# Side-chain changes in a minibinder against a BON domain

A lone cysteine sits among glutamine, methionine and valine side chains on a helix of the BON domain-containing protein from Caldilineaceae bacterium. A 94-residue minibinder is modelled with its strands lying across this site. All structures and effects described here are computational predictions, and none has been confirmed by experiment.

Target sequence: MRIPFLTKRFNDNALDQCVMVSLESDGLIDVTRLAIKSDNGVITIAGRTRNVFEKKRVGNVAQQGLDAAGLRFQQIVDRIVIE

Starting binder sequence: EKLSPKKISIKIYISKQKDGKFLVFTLINVESDGNPIGLFFAIHQNLTEKEVKKFIKKILRKYKNVRVIFVSKKSYKRFDVNSSLEEIIKLLKQ

Structure prediction before any mutation:
Amino acid sequence: MRIPFLTKRFNDNALDQCVMVSLESDGLIDVTRLAIKSDNGVITIAGRTRNVFEKKRVGNVAQQGLDAAGLRFQQIVDRIVIE
Amino acid sequence: EKLSPKKISIKIYISKQKDGKFLVFTLINVESDGNPIGLFFAIHQNLTEKEVKKFIKKILRKYKNVRVIFVSKKSYKRFDVNSSLEEIIKLLKQ
Repeated sequence: MRIPFLTKRFNDNALDQCVMVSLESDGLIDVTRLAIKSDNGVITIAGRTRNVFEKKRVGNVAQQGLDAAGLRFQQIVDRIVIE
Repeated sequence: EKLSPKKISIKIYISKQKDGKFLVFTLINVESDGNPIGLFFAIHQNLTEKEVKKFIKKILRKYKNVRVIFVSKKSYKRFDVNSSLEEIIKLLKQ
């Protein structure tokens, strides 16, 4: 693409909390079964959801919250297992 | 008609950083006739306990529909702001 992104610093603590806050405030996601960790702007969401719709909702809510907060990040990695 | 005022609800998420200072997310949701028309975020980093107390007092004075949520890695603890400012302050010290 046009500008490499990997040389910039990311606020991983703010990214972790923004995603967690966004998922909690949504109200339709069980955040107690999820783990969120950002490492240099790569945000991994792991854990378990009950179905594919909840898994997709997690990704969408996380993205929307990050965009609305205006936080810079690299990517979201979905490691969620459906149970 | 303009007899239906906008409804503002505020969620304040407080988490303690490793250095003992605080990270505060403020989510402001604006509704009109039950429809969301705005969502705003404010982020405050590296706040001392005193700065968090001052911020919370300011918001509670101005707005009525405010929830304060303490965030930890192990649990989410919800706190109804209509309960006690003193309880909020006690949770900041943990």

At the outset, binder Tyr13, Phe25 and Leu27 meet target Val21, and Leu23 lies against target Asn13, Ala14 and Gln17. Binder Phe41 and Ile43 cover a second target helix and the loop after it, while Tyr76 touches target Met20 and Val31. Binder Tyr13 and Arg78 make polar contacts with target Glu24.

Every change is in the binder, and each mutant is built on and compared with the current lead, initially the starting design.

## S15I

S15I is predicted to boost binding greatly and becomes the current lead. In the first strand, serine only grazes target Gln17, whereas isoleucine packs against it, plausibly covering the nonpolar part of that side chain. Other contacts appear too: binder Lys11 hydrogen-bonds to the backbone of target Ser25, binder Gln17 bonds to target Asn13, and binder Phe41 reaches target Cys18.

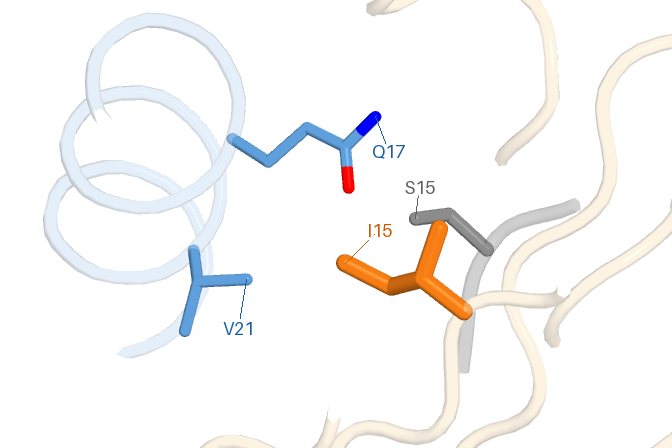
S15I beside target Gln17 and Val21, with the old side chain in gray, the new one in orange and target residues in blue. Only one of the repeated predictions is pictured each time, with dashes for its possible hydrogen bonds; the text counts only contacts that most of the models share.

## I15V

With I15V, predicted binding is sharply reduced. Isoleucine rests on target Gln17, but valine, one carbon smaller, yields no reliable model of the complex. Lost reach may contribute, though it is an incomplete explanation because the original serine is smaller still.

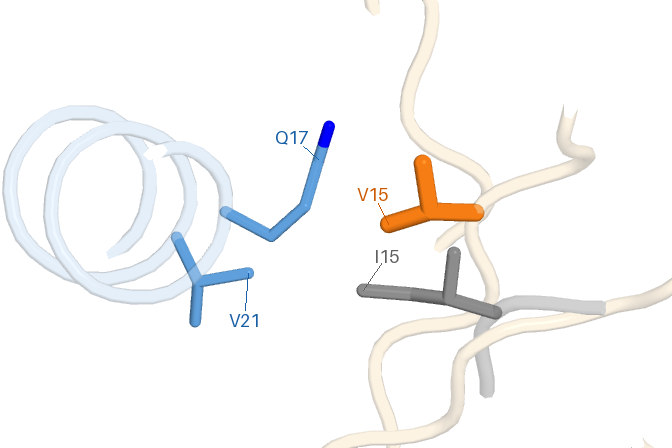
I15V with target Gln17 and Val21.

## Q17N

Q17N underperforms by a wide margin in silico. Binder Gln17, on the first strand, hydrogen-bonds to target Asn13, and with asparagine the binder cannot be placed confidently. The amide is retained, which suggests that the length of its tether matters.

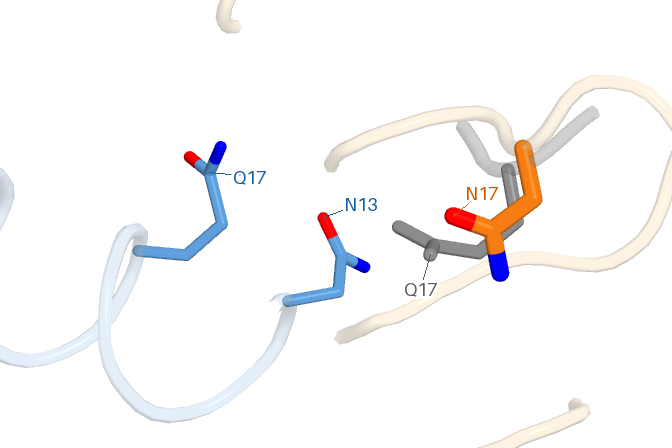
Q17N with target Asn13 and Gln17.

## K73R

K73R leaves predicted binding essentially unchanged and is not adopted. This loop lysine only brushes target Gln17, and arginine makes no lasting contact. The swap preserves the charge and apparently gives up little.

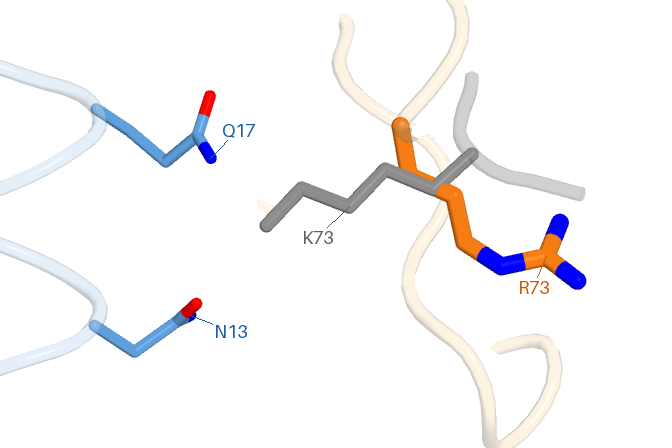
K73R near target Asn13 and Gln17.

## Y13P

Y13P is predicted to diminish binding severely. The first-strand tyrosine lies over target Val21, Glu24 and Ser25 and hydrogen-bonds to Glu24, while the mutant has no dependable bound arrangement. Proline removes the aromatic ring, the hydroxyl and a backbone NH, so both the interface and the strand may suffer.

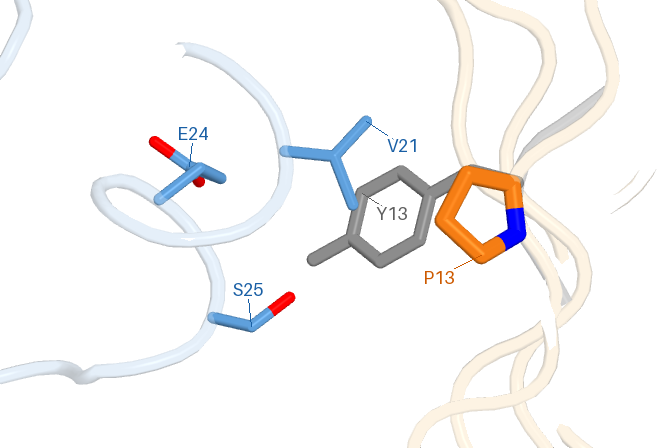
Y13P with target Val21, Glu24 and Ser25.

## I15Y

Predicted binding is greatly reduced by I15Y. The packing of isoleucine on target Gln17 gives way to an uncertain placement of the whole binder. Tyrosine may be too bulky here, and together with the valine result this points to a narrow preference for isoleucine's size and shape.

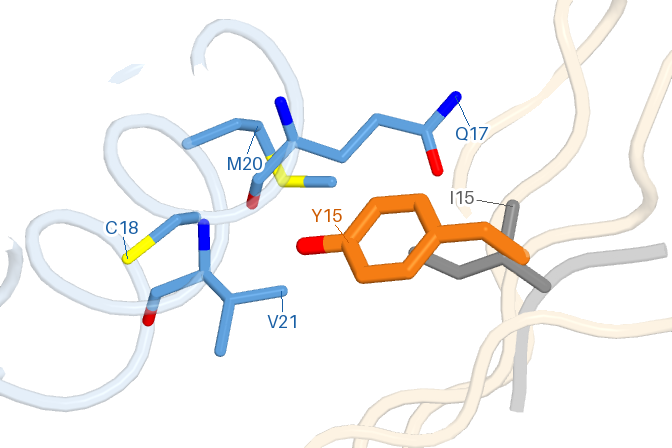
I15Y laid onto the earlier design's pose, with target Gln17, Cys18, Met20 and Val21.

## F41Y

The F41Y mutant heavily underperforms in silico. From the third strand, phenylalanine contacts target Cys18, Gly65, Ala68 and Ala69, but tyrosine gives no trustworthy complex. These small residues form a largely nonpolar surface, which probably offers the added hydroxyl little room or no good partner.

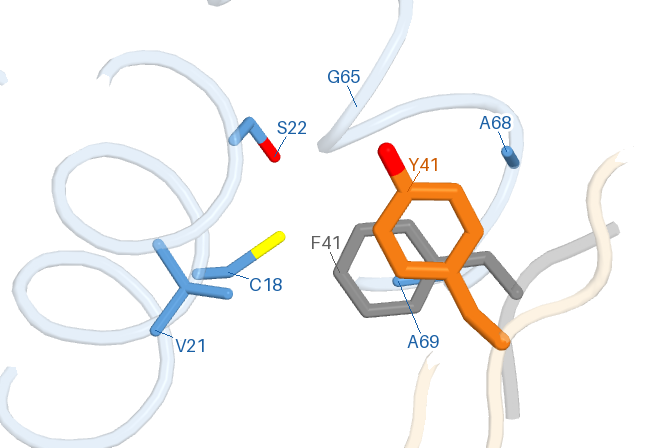
F41Y among target Cys18, Val21, Ser22, Gly65, Ala68 and Ala69.

## V71M

V71M improves predicted binding and joins S15I in the current lead. Valine on the fourth strand scarcely reaches target Met20, whereas methionine packs against it. A longer, flexible, nonpolar side chain seems to close the gap. Binder Lys73 also settles against target Gln17.

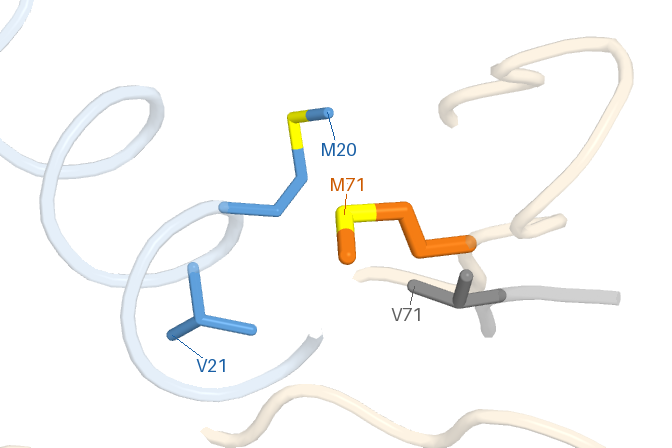
V71M with target Met20 and Val21.

## L23Q

For L23Q, predicted binding is much reduced. The second-strand leucine packs on target Gln17, while glutamine merely skims target Asn13. Binder Gln17 also loses its hydrogen bonds to both residues, although binder Phe41 gains contact with target Val21. A nonpolar side chain at position 23 may help hold the neighboring amides in place.

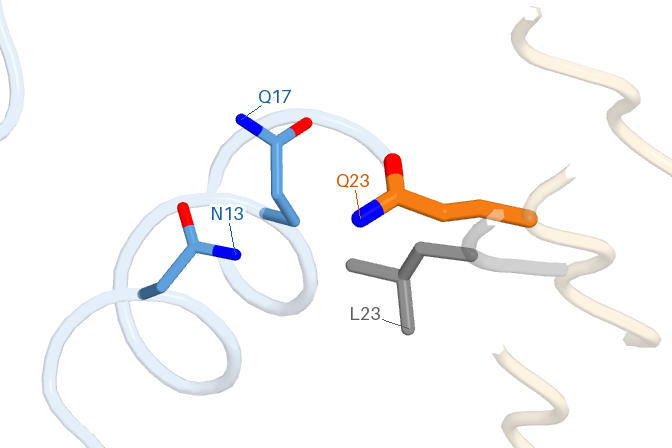
L23Q with target Asn13 and Gln17.

## L27P

L27P is predicted to diminish binding substantially. Proline keeps leucine's contact with target Val21 and adds one with Ser25, but binder Lys11 loses its hydrogen bonds to the side chain and backbone of that serine. Proline may distort the second strand and disturb the first strand beside it.

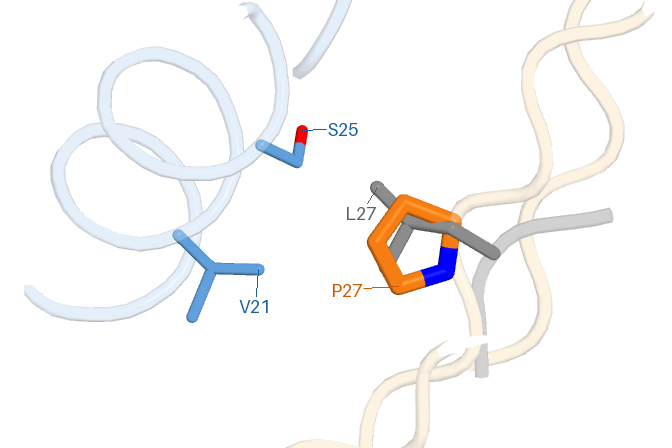
L27P with target Val21 and Ser25.

## F25V

F25V underperforms the current lead in silico. The second-strand phenylalanine spans target Gln17, Cys18 and Val21, of which valine retains only Val21. The hydrogen bond between binder Gln17 and target Gln17 also goes, as does binder Ile43's contact with target Ala69. Valine suits strands well, but appears too small to cover this stretch of helix.

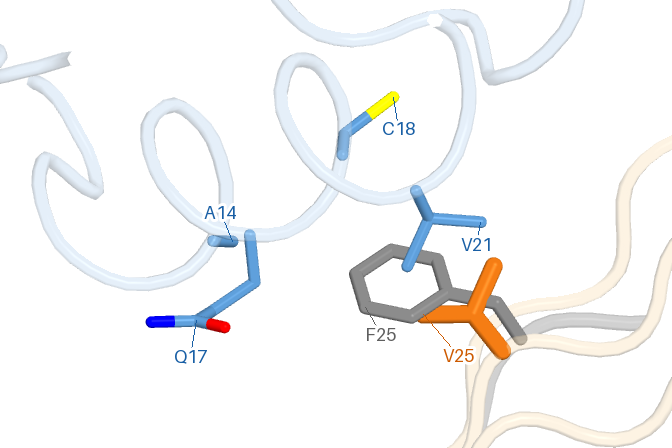
F25V with target Ala14, Gln17, Cys18 and Val21.

## L27N

Predicted binding is strongly reduced with L27N. Asparagine trades leucine's packing on target Val21 for a hydrogen bond to target Ser25, and binder Lys11 again loses its bonds to that serine. Binder Phe41 also exchanges contact with target Cys18 for Val21. Since proline and asparagine share the Lys11 loss, leucine probably supports that neighboring interaction.

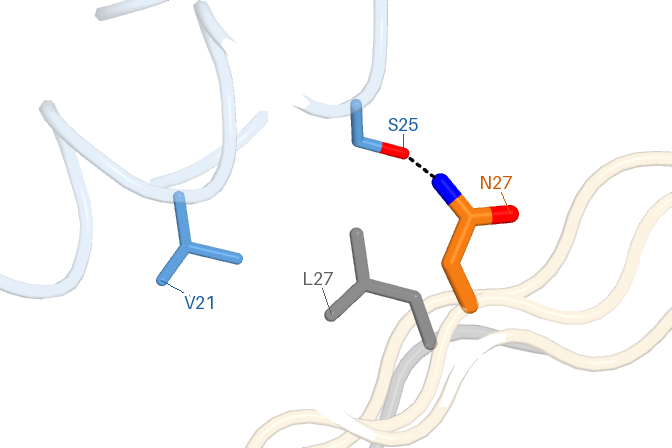
L27N with target Val21 and Ser25.

## Y13F

Y13F is predicted to diminish binding. Phenylalanine preserves the packing on target Val21, Glu24 and Ser25, but lacks tyrosine's hydrogen bonds to Glu24 and the Ser25 backbone. This isolates a likely contribution from the hydroxyl, while the milder loss than with proline suggests that the ring or an intact strand matters too.

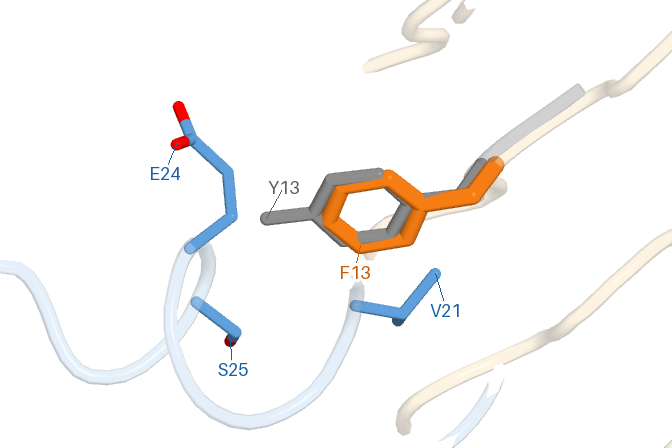
Y13F with target Val21, Glu24 and Ser25.

## R78A

The R78A mutant outperforms in silico, and the change is carried forward with S15I and V71M. On the fifth strand, alanine still touches target Glu24 but gives up arginine's salt bridge. Meanwhile, binder Ile15 gains target Met20, and binder Tyr76 gains target Leu34 and Ala35. Exposed salt bridges often contribute little, and removing the bulky arginine may let these surfaces fit more closely.

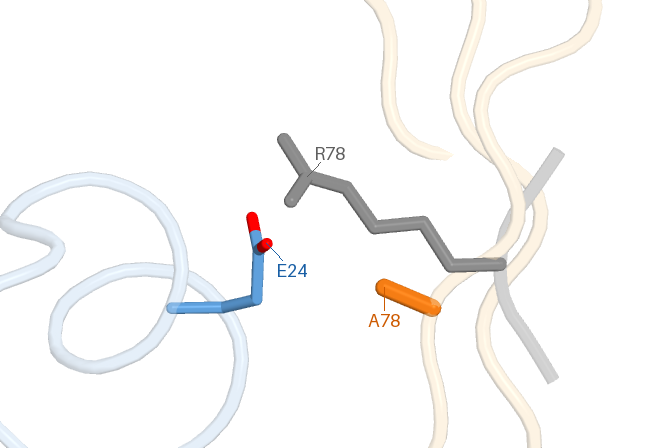
R78A with target Glu24.

## K77I

K77I reduces predicted binding. The fifth-strand lysine has only a glancing contact with target Thr32, and isoleucine has no persistent one. The larger losses lie elsewhere: binder Tyr76 parts from target Thr32 and Leu34, and binder Ile15 from target Met20. The effect is probably indirect, through the positioning of this strand.

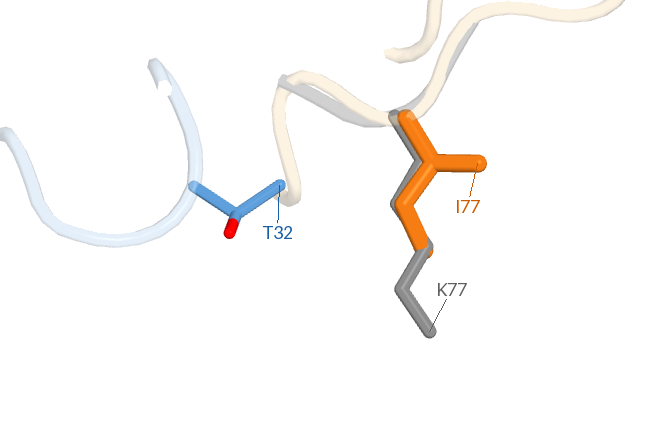
K77I near target Thr32.

## F40K

Predicted binding is about the same with F40K, which is not kept. Neither residue engages the target consistently from this third-strand position. Adjacent strand residues usually point in opposite directions, which would explain why it tolerates a charge next to the sensitive Phe41.

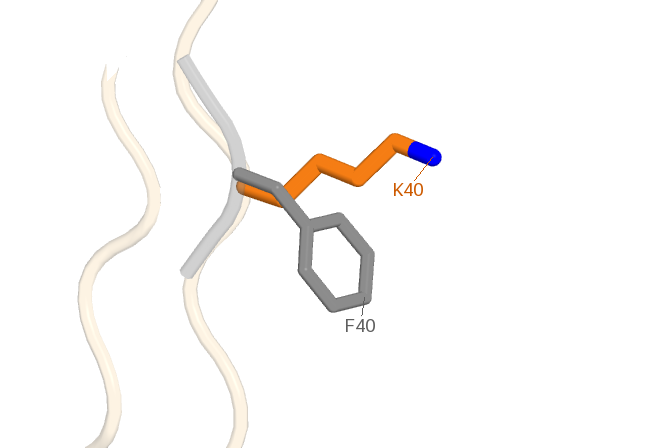
F40K, with no target residue close enough to draw.

## L23M

L23M performs on a par with the current lead in silico, so leucine stays. Methionine keeps the packing on target Gln17 and adds Ala14 without evident benefit. Set beside the glutamine result, this suggests that nonpolar character matters more here than exact shape.

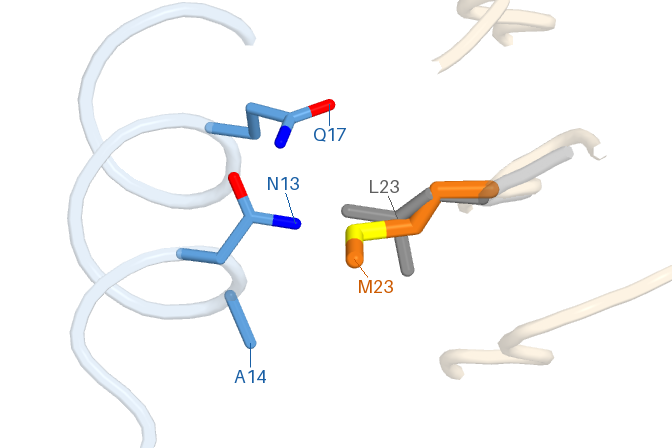
L23M with target Asn13, Ala14 and Gln17.

## T48N

With T48N, predicted binding is effectively unchanged, and threonine is retained. Neither polar side chain makes a stable target contact from this loop. Binder Ile43 loses its contact with target Ala69, apparently at little cost.

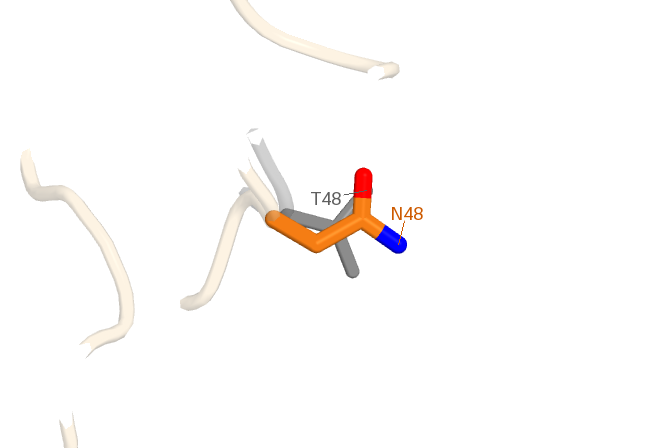
T48N, with no target residue close enough to draw.

## S15I+V71M+R78A

The best design overall combines S15I+V71M+R78A. Its interface is modelled with confidence, and its predicted binding is greatly improved over the start.

Final binder sequence: EKLSPKKISIKIYIIKQKDGKFLVFTLINVESDGNPIGLFFAIHQNLTEKEVKKFIKKILRKYKNVRVIFMSKKSYKAFDVNSSLEEIIKLLKQ

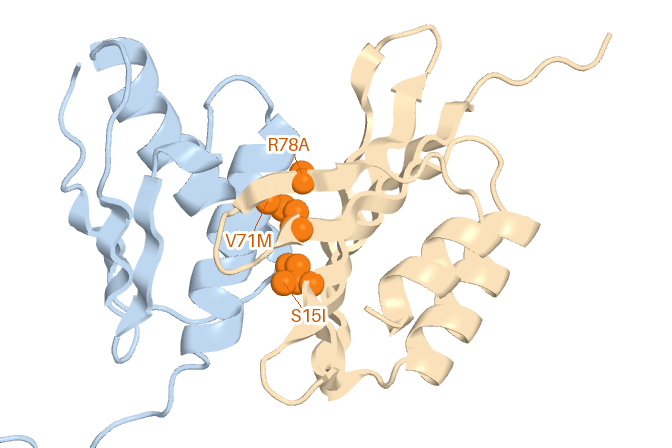
The final complex, with the target in pale blue, the binder in pale orange and side chains that differ from the start as orange spheres.

## What the target asks of a binder

The predictions favor well-fitted nonpolar cover over the target helix bearing Gln17, Cys18, Met20 and Val21. On the binder, that means isoleucine at 15, leucine or methionine at 23, phenylalanine at 25, leucine at 27 and methionine at 71. Binder Phe41 extends this cover to target Gly65, Ala68 and Ala69. Binder Tyr76 reaches target Met20, Val31, Thr32 and the Leu34 to Ile36 strand, though its role is not tested by substitution.

Around this core, the models favor precisely placed polar groups: binder Gln17 for target Asn13 and Gln17, the Tyr13 hydroxyl for target Glu24, and the untested Lys11 for target Ser25. Alanine is preferred to arginine at binder position 78, and lysine to isoleucine at 77, while positions 40, 48 and 73 tolerate the changes tried.

The predictions argue against proline at binder positions 13 and 27, polar groups at 23, 27 and 41, smaller side chains at 15, 17 and 25, and tyrosine at 15. A new hydrogen bond or an existing salt bridge is best judged alongside what happens to the surrounding packing.